# Substitutions in a minibinder against a YdhG-like protein

The target was a YdhG-like domain-containing protein from Campylobacterota, and the sequence used may represent a single domain of it. The binder was a helical minibinder of 77 residues.

Target sequence: MQYDLDMKGEFSDIFKKIRDILLSYPEIKELKNAKQTSYSDKYGVIIMMRPKGKHYVLAFGKGYKLADKYPVLGGSGKIVRHLYFKSADEVDEQLIRELIEESFVLGMEAYELKKLRCSLKVNYLKS

Starting binder sequence: MEKETLEFLKQIVDGVKKFPADKEQKYMLKAIYHILKKDLPEMTKEQREEVLEQLKKVVKGRYPEEMKKIEKLLREN

The two are predicted to dock like this:
């Protein structure tokens, strides 16, 4: 599992620091596979972690919806955006917590308020 | 009160009420703000005050920063 490699690898200090922040949220479940360590709330995966080249990567599953507010997020894909780290000193705990919590908000918006979004669209078009 | 407006008010209030008083109500208020800011529906002044009053009843003084943002949005637009 990539988790086992990251716990003992060259990016272990970055992985552990971000992992401690993530697991401070009781809403989050940790999921492991051969590719990456993933973190989900009850609406799905929000964050994934793995090494890439000389960096440790923190990927955001709803990154496209975060990008306008957080221009620091990199990547040009349709959905996923990234943060890249070379050292644990680059981990901004306040920023990471904001991104985690905004990911929770996006899940609630999409899943719990889906009916409201549809209602607003219908009413706007009828007027 | 029109049927469509009543259903809209009910959906907002029920969305917050669904979660007991913990951080999930806070996140739900933030989600409601995001939807309203993007697509603020036409509402009378009376309807806007009714939404605010019902939300205040549900949150019971909790999450004042989130409530202030919704309040400003509904009263200034």
């Amino acid at each position: 599992m990539q988790y086992d490699l990251d716990m003992k690898g060259e990016f272990s200090d970055i992985f552990k620091k971000i992992r401690d922040i993530l697991l401070s949220y009781p809403e989050i479940k940790e999921l492991k596979n051969a590719k990456q360590t993933s973190y989900s709330d009850k609406y799905g995966v929000i964050i994934m972690m793995r090494p890439k080249g000389k960096h440790y990567v923190l990927a955001f599953g709803k990154g496209y919806k975060l990008a306008d507010k957080y221009p620091v997020l990199g990547g040009s894909g349709k959905i996923v955006r990234h943060l890249y780290f070379k050292s644990a000193d680059e981990v901004d705990e306040q920023l990471i917590r904001e991104l985690i919590e905004e990911s929770f908000v996006l899940g609630m918006e999409a899943y719990e308020l889906k009916k409201l979004r549809c209602s607003l669209k219908v009413n706007y078009l009828k007027s | 009160m029109e049927k469509e407006t009543l259903e809209f008010l009910k959906q907002i209030v029920d969305g917050v009420k669904k979660f007991p008083a913990d951080k999930e109500q806070k996140y739900m208020l933030k989600a409601i703000y995001h939807i309203l800011k993007k697509d603020l529906p036409e509402m009378t002044k009376e309807q806007r005050e009714e939404v605010l009053e019902q939300l205040k009843k549900v949150v019971k003084g909790r999450y004042p920063e989130e409530m202030k943002k919704i309040e400003k949005l509904l009263r200034e637009n």

The site lay mainly on a helical stretch of the target from E101 to N123, where hydrophobic residues (F104, V105, M108, L113, L116, L120) were interspersed with charged ones (E101, E102, E109, E112, K115, R117). Target loops around E27 and K42 bordered it. The starting binder met this surface with its first two helices and the loop between them.

All structures and binding outcomes described here were computed, and none was measured. Each candidate was made from the best design up to that point, called the working design, and compared with it. Substitutions always refer to the binder.

## The connecting loop and helix 2

The binder with F19E was predicted to bind far less avidly than the working design. Binder F19, in the loop, had packed against target M108 and E112, and with glutamate there the complex could not be modelled reliably. The substitution probably cost a hydrophobic contact while bringing a negative charge close to the target's E112.

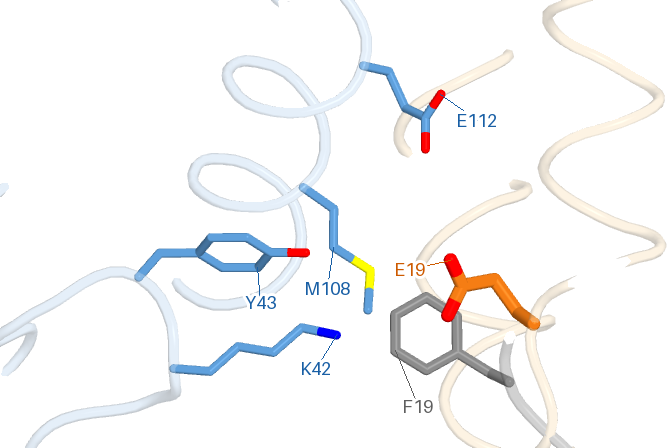
F19E near target K42, Y43, M108 and E112, with the old side chain in gray, the new one in orange and target residues in blue. Here and below, any dashes link polar atoms that lie close in one sampled model; the text follows the consensus of the predictions, so the two can differ.

The K38Y candidate, modelled with the target, appeared to be a weaker binder, and its placement was uncertain. Binder K38, in helix 2, had sat close to the like charge of target R117. Removing that apparent repulsion did not help, which suggested that the lysine's charge or flexibility had a value its contacts did not reveal.

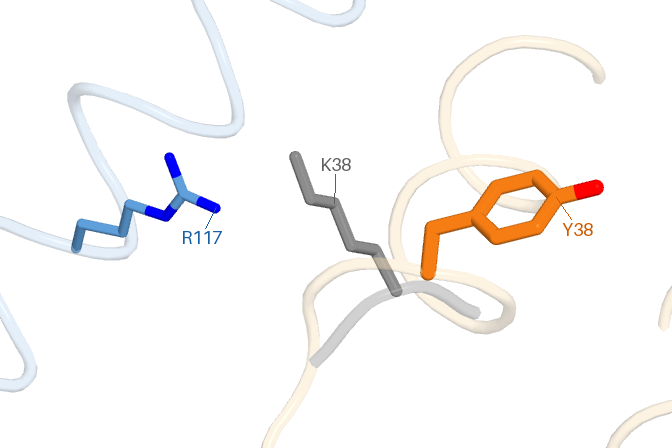
K38Y beside target R117.

Combining F19W, A31H and D39S led to a large predicted loss in complex formation, leaving no dependable binding geometry. Binder F19 had rested on target M108 and E112, A31 on M108 and E109, and D39 had only grazed L120. Larger side chains at 19 and 31 may have crowded the surface around target M108, but the three effects could not be separated.

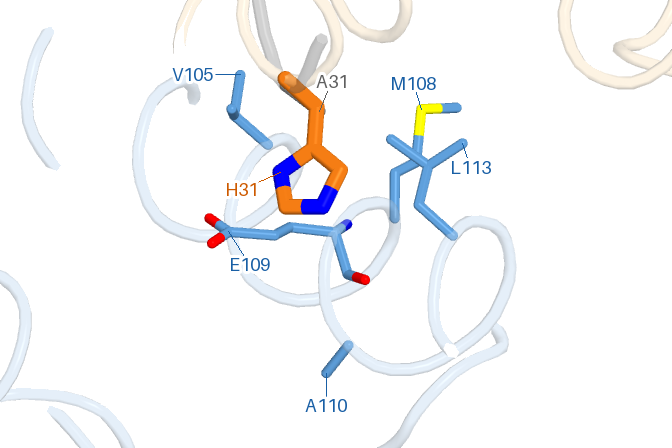
A31H near target V105, M108, E109 and L113, with the variant laid onto the earlier design's pose.

## The start of helix 1 and the face of helix 2

E4D gave no appreciable change in predicted binding. Near the start of binder helix 1, both glutamate and the shorter aspartate made only glancing contact with target N123, so little seemed to depend on side-chain length. The substitution was not kept.

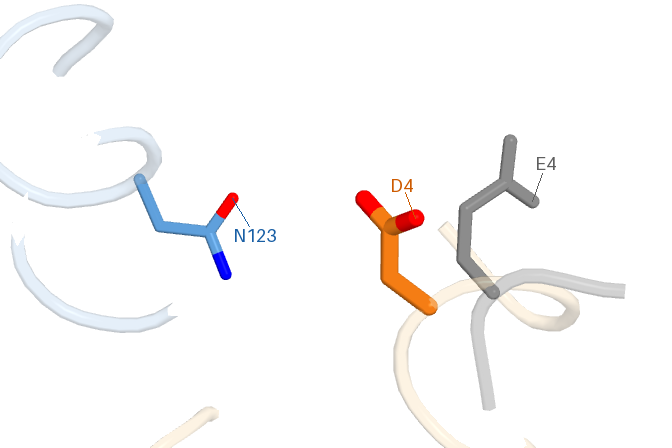
E4D beside target N123.

Once K38L was introduced, the design became a much weaker binder in the model, with no well-defined position on the target. Like tyrosine, leucine removed the positive charge near target R117 without benefit. The two results suggested that this position suited a flexible, charged side chain better than a hydrophobic one.

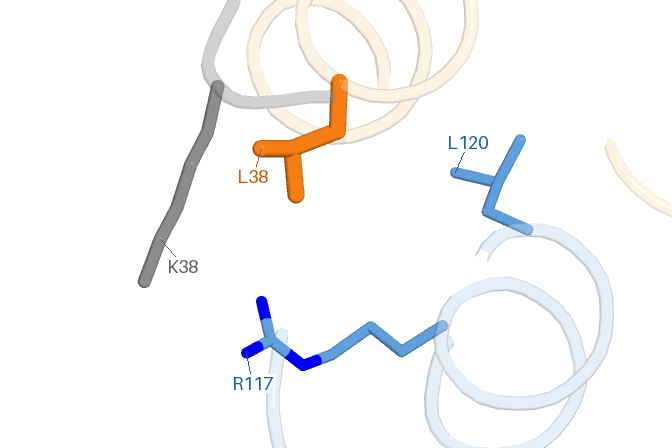
K38L near target R117 and L120, with the variant laid onto the earlier design's pose.

M28H was predicted to reduce affinity. Binder M28, in helix 2, had packed against target M108, E112 and L113, whereas the histidine candidate could not be placed with confidence. A rigid, polar ring was probably a poor replacement for a flexible chain able to fit against the target's methionine and leucine.

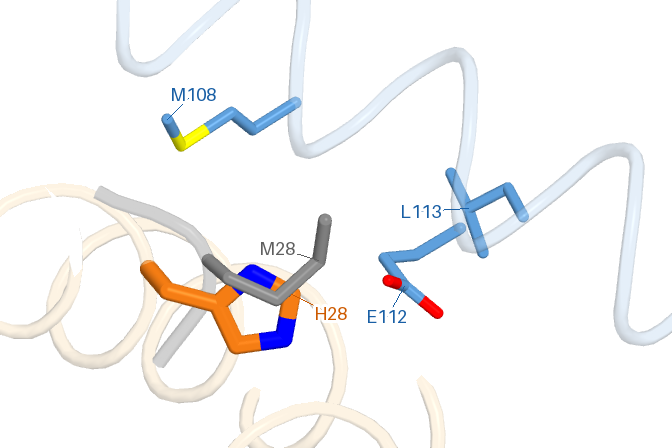
M28H among target M108, E112 and L113.

The binder with E4Y was expected to bind about as avidly as the working design. Tyrosine packed against target N123, which glutamate had scarcely reached, but the added contact at this polar edge apparently counted for little. It was not adopted.

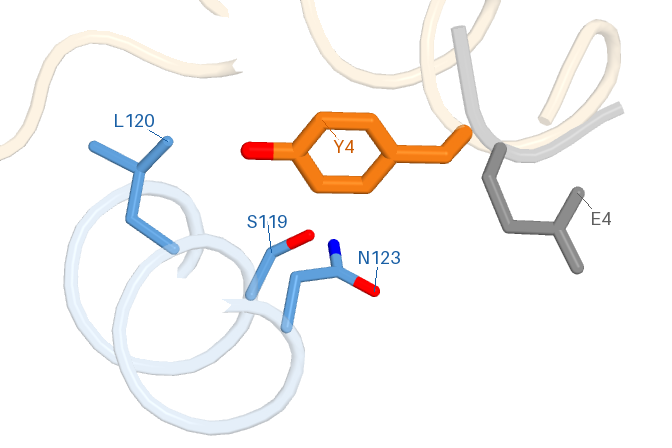
E4Y near target S119, L120 and N123.

The candidate carrying A31L, I35V and K38I appeared to be a far weaker binder when modelled, and no reliable complex emerged. Along helix 2, A31 had contacted target M108 and E109, I35 had contacted E109, L113, L116 and R117, and K38 had lain near R117. Crowding at 31, reduced packing at 35 and loss of the lysine were all plausible causes. The starting sequence remained the working design.

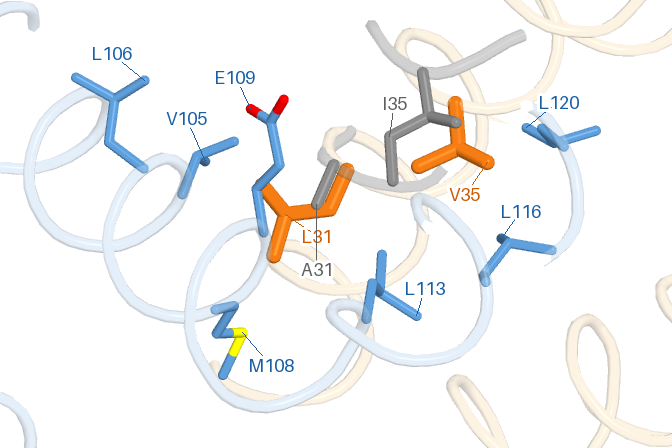
I35V and A31L near target V105, M108, E109, L113 and L116, with the variant laid onto the earlier design's pose.

## Charged contacts and the leucine patch

Together, F8M, K23R and H34R produced a predicted gain in complex formation. In helix 1, M8 preserved the packing of F8 against target L116 and L120. In helix 2, K23 had made no persistent contact, but R23 packed on target P26 and formed a salt bridge with E27. R34 replaced the histidine's hydrogen bond to target E109 with salt bridges to E102 and E109. Elsewhere, binder E4 paired with target K126, and binder D39 packed on L120.

Long, positively charged arginines plausibly suited these acidic parts of the target, although no single substitution could be credited. All three were carried forward in the new working design.

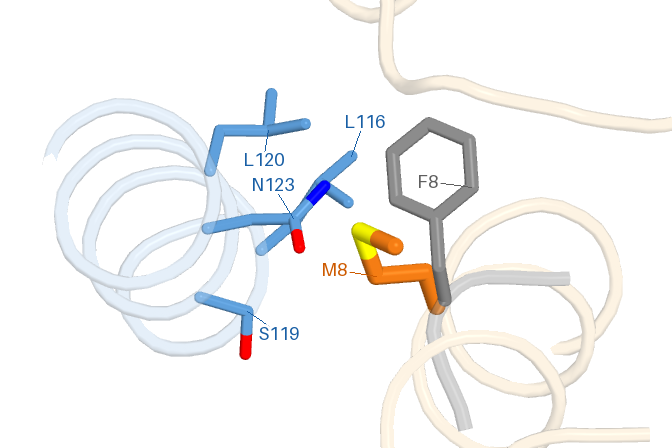
F8M near target L116, S119, L120 and N123.

E4Q left predicted binding about the same and was not kept. Glutamine gave up the new salt bridge to target K126 and only brushed N123 and K126. That peripheral ion pair therefore seemed to contribute little.

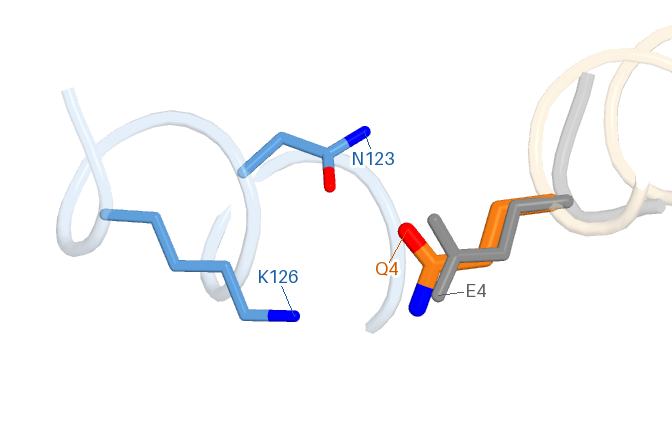
E4Q beside target N123 and K126.

With I35F introduced, the modelled binder became neither clearly tighter nor weaker. Phenylalanine retained the isoleucine's contacts with target L113, L116 and R117, but exchanged E109 for L120. Binder I32 lost its packing on target L113, binder P41 its packing on L120, and binder E4 its salt bridge to K126, while binder R34 approached the like charge of target K69. The leucine patch seemed to accommodate the ring at some cost to other contacts, and isoleucine was retained.

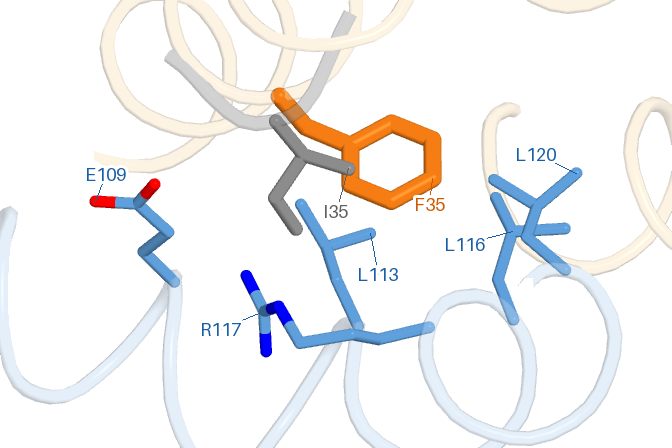
I35F against target E109, L113, L116, R117 and L120.

E24Q was predicted to enhance affinity and entered the working design. Binder E24, in helix 2, had packed on target M108 and formed a salt bridge with K42, and glutamine kept only the packing. These contacts did not explain the gain. One possibility was that shedding a negative charge beside a glutamate-rich surface outweighed the lost ion pair.

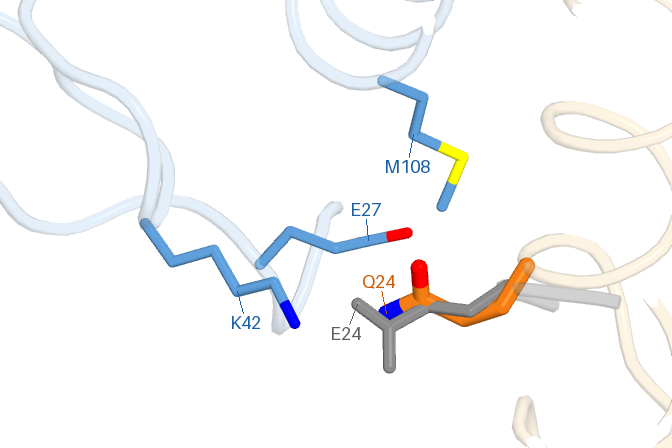
E24Q near target E27, K42 and M108.

## Packing around helix 2

The binder with M28Q was expected to bind far less avidly than the working design. Glutamine still packed on target M108 and E112 and added a hydrogen bond to E112, but it lost the methionine's contact with L113. Binder K18 and F19 also lost their interactions with target E112, and Q24 came away from M108. Taken with M28H, this pointed to a need for nonpolar packing at position 28 that a hydrogen bond could not replace.

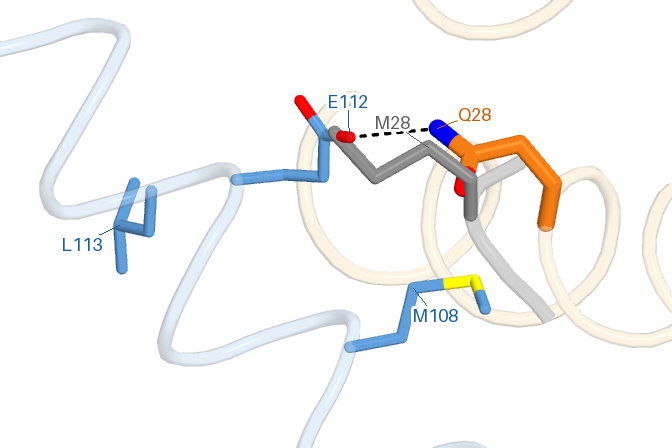
M28Q among target M108, E112 and L113.

The modelled L36I candidate appeared to be a weaker binder. Neither residue at this helix 2 position made lasting contact with the target, although binder R34 moved near the like charge of target K69. The cause was unclear, but the β-branched isoleucine may have disturbed the helix or the binder's internal packing.

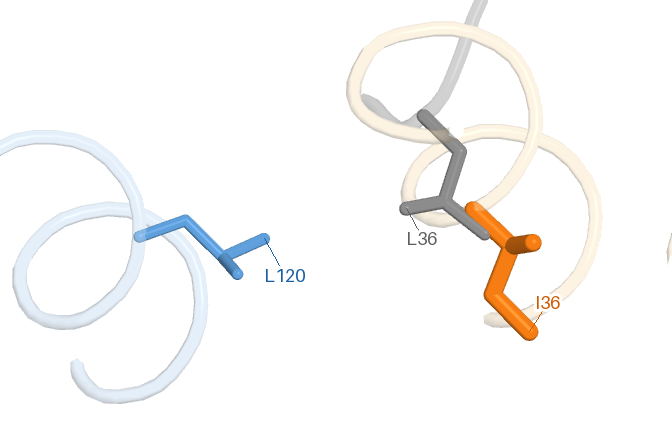
L36I with target L120 nearby.

E7M, A31P and R34G together brought a large predicted loss in complex formation, and the model did not settle on a trustworthy arrangement. Binder E7, in helix 1, had made no consistent target contact, whereas A31 had packed on target M108 and E109, and R34 had formed a salt bridge with E109. Proline and glycine both tend to destabilize helices, so damage to helix 2 was a likely contributor, along with the lost charge. The individual effects were not resolved.

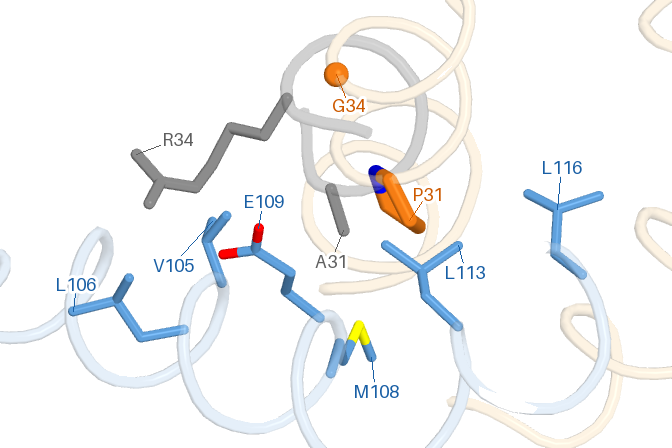
A31P and R34G near target V105, M108, E109 and L113, with the variant laid onto the earlier design's pose.

I32F gave a worse predicted binder. The helix 2 isoleucine had packed against target L113, but the larger phenylalanine made only marginal contact with it. Side-chain shape seemed to matter more here than added hydrophobic bulk.

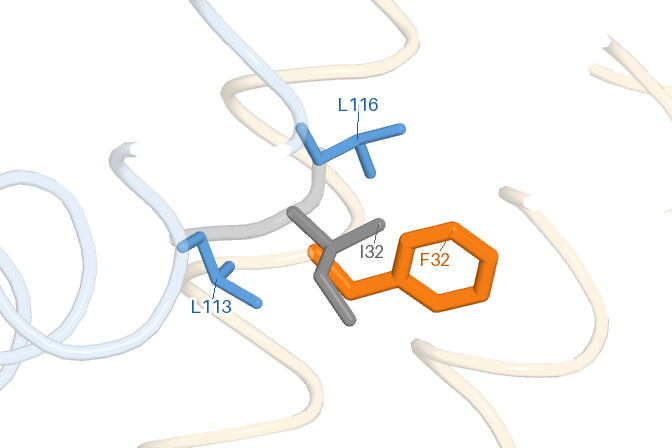
I32F near target L113 and L116.

Once A31G was introduced, predicted binding weakened. Alanine had packed on target M108 and E109, whereas glycine only skimmed V105 and L113, and binder Y27 also lost its contact with M108. The alanine methyl group probably filled a small space while stabilizing the helix. This reading fitted the losses with histidine, leucine and proline, though each of those had been accompanied by other substitutions.

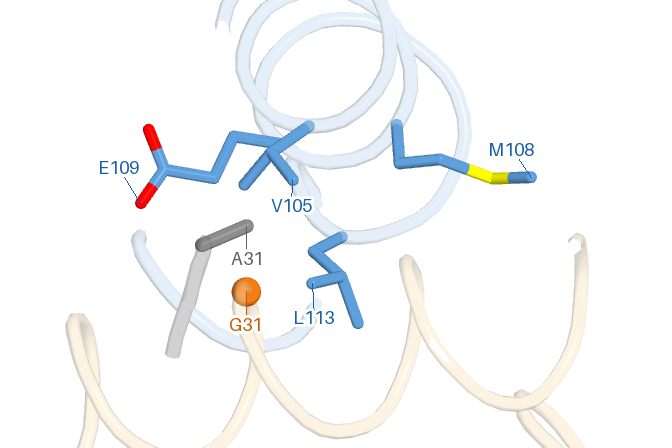
A31G near target V105, M108, E109 and L113.

## The periphery: helices 1 and 3

E4S was predicted to be affinity-neutral and was not adopted. Serine formed a hydrogen bond with target N123, where glutamate in the working design had only lightly touched N123 and K126. As with the other replacements at this position, altering an edge contact appeared to make little difference.

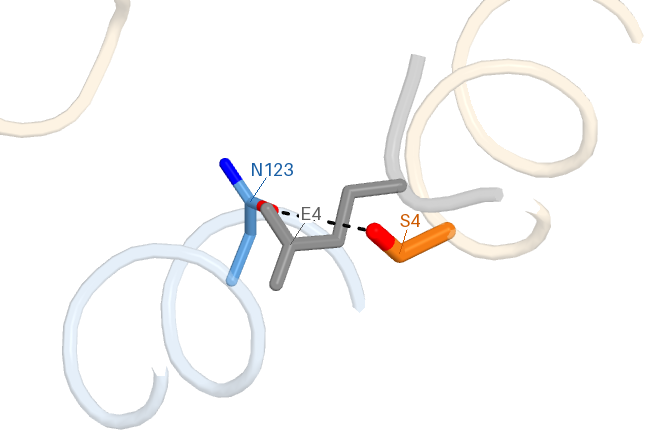
E4S beside target N123, with the old binder laid onto the new pose.

The binder with Q54H was predicted to bind far more avidly than the working design, and it took that design's place. Position 54 lay in helix 3, and neither residue there made sustained contact with the target. The interface nevertheless shifted: binder T5 and L9 gained packing on target L116, and binder I12 on E112. Meanwhile, binder M8 left target L120, and binder K18 and F19 lost their interactions with E112. The histidine may have acted indirectly by changing how the binder's helices sat together, but the contacts did not establish a mechanism.

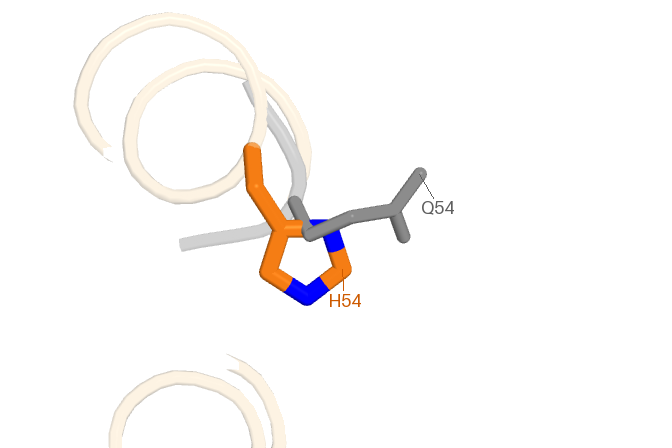
Q54H, with no target residue close enough to be drawn.

## What the target wants from a binder

The best design overall carried F8M, K23R, E24Q, H34R and Q54H. Its predicted binding was far better than that of the starting design, and its interface was modelled with confidence.

Final binder sequence: MEKETLEMLKQIVDGVKKFPADRQQKYMLKAIYRILKKDLPEMTKEQREEVLEHLKKVVKGRYPEEMKKIEKLLREN

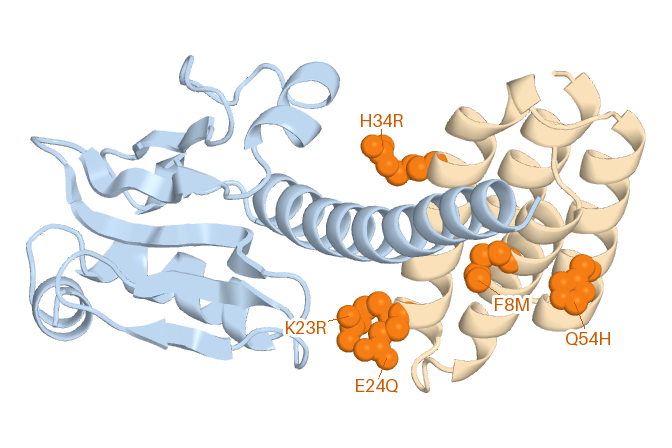
The final complex, with the target in pale blue, the binder in pale orange and the side chains that differ from the start as orange spheres.

The predictions favored a closely fitted, largely nonpolar center. In the final model, binder T5, M8, L9 and I12 gathered around target L116, while binder F19, Y27, M28 and A31 covered target M108. Binder Y27 also reached target E101, F104 and V105, and binder I35 lay against E109, E112 and L113. The preferred side chains were phenylalanine at 19, a flexible hydrophobic residue at 28, alanine at 31 and isoleucine at 32, with room for either isoleucine or phenylalanine at 35.

Around this center, the favored design offered complementary charges. Binder R23 paired with target E27, R34 with E102 and E109, and D39 with R117. Binder K38, initially near a like charge, ended in a salt bridge with target E109, which may help explain why its uncharged replacements fared poorly. Neutral glutamine was preferred to glutamate at 24, and position 4 tolerated every residue tried. Away from direct contact, leucine at 36 and histidine at 54 were favored.

The predictions argued against an acidic residue at 19, polar residues at 28, an aromatic ring at 32, hydrophobic replacements at 38 and glycine at 31. Less certainly, because they appeared only in combinations, they also disfavored bulky residues at 31 and the pairing of proline at 31 with glycine at 34.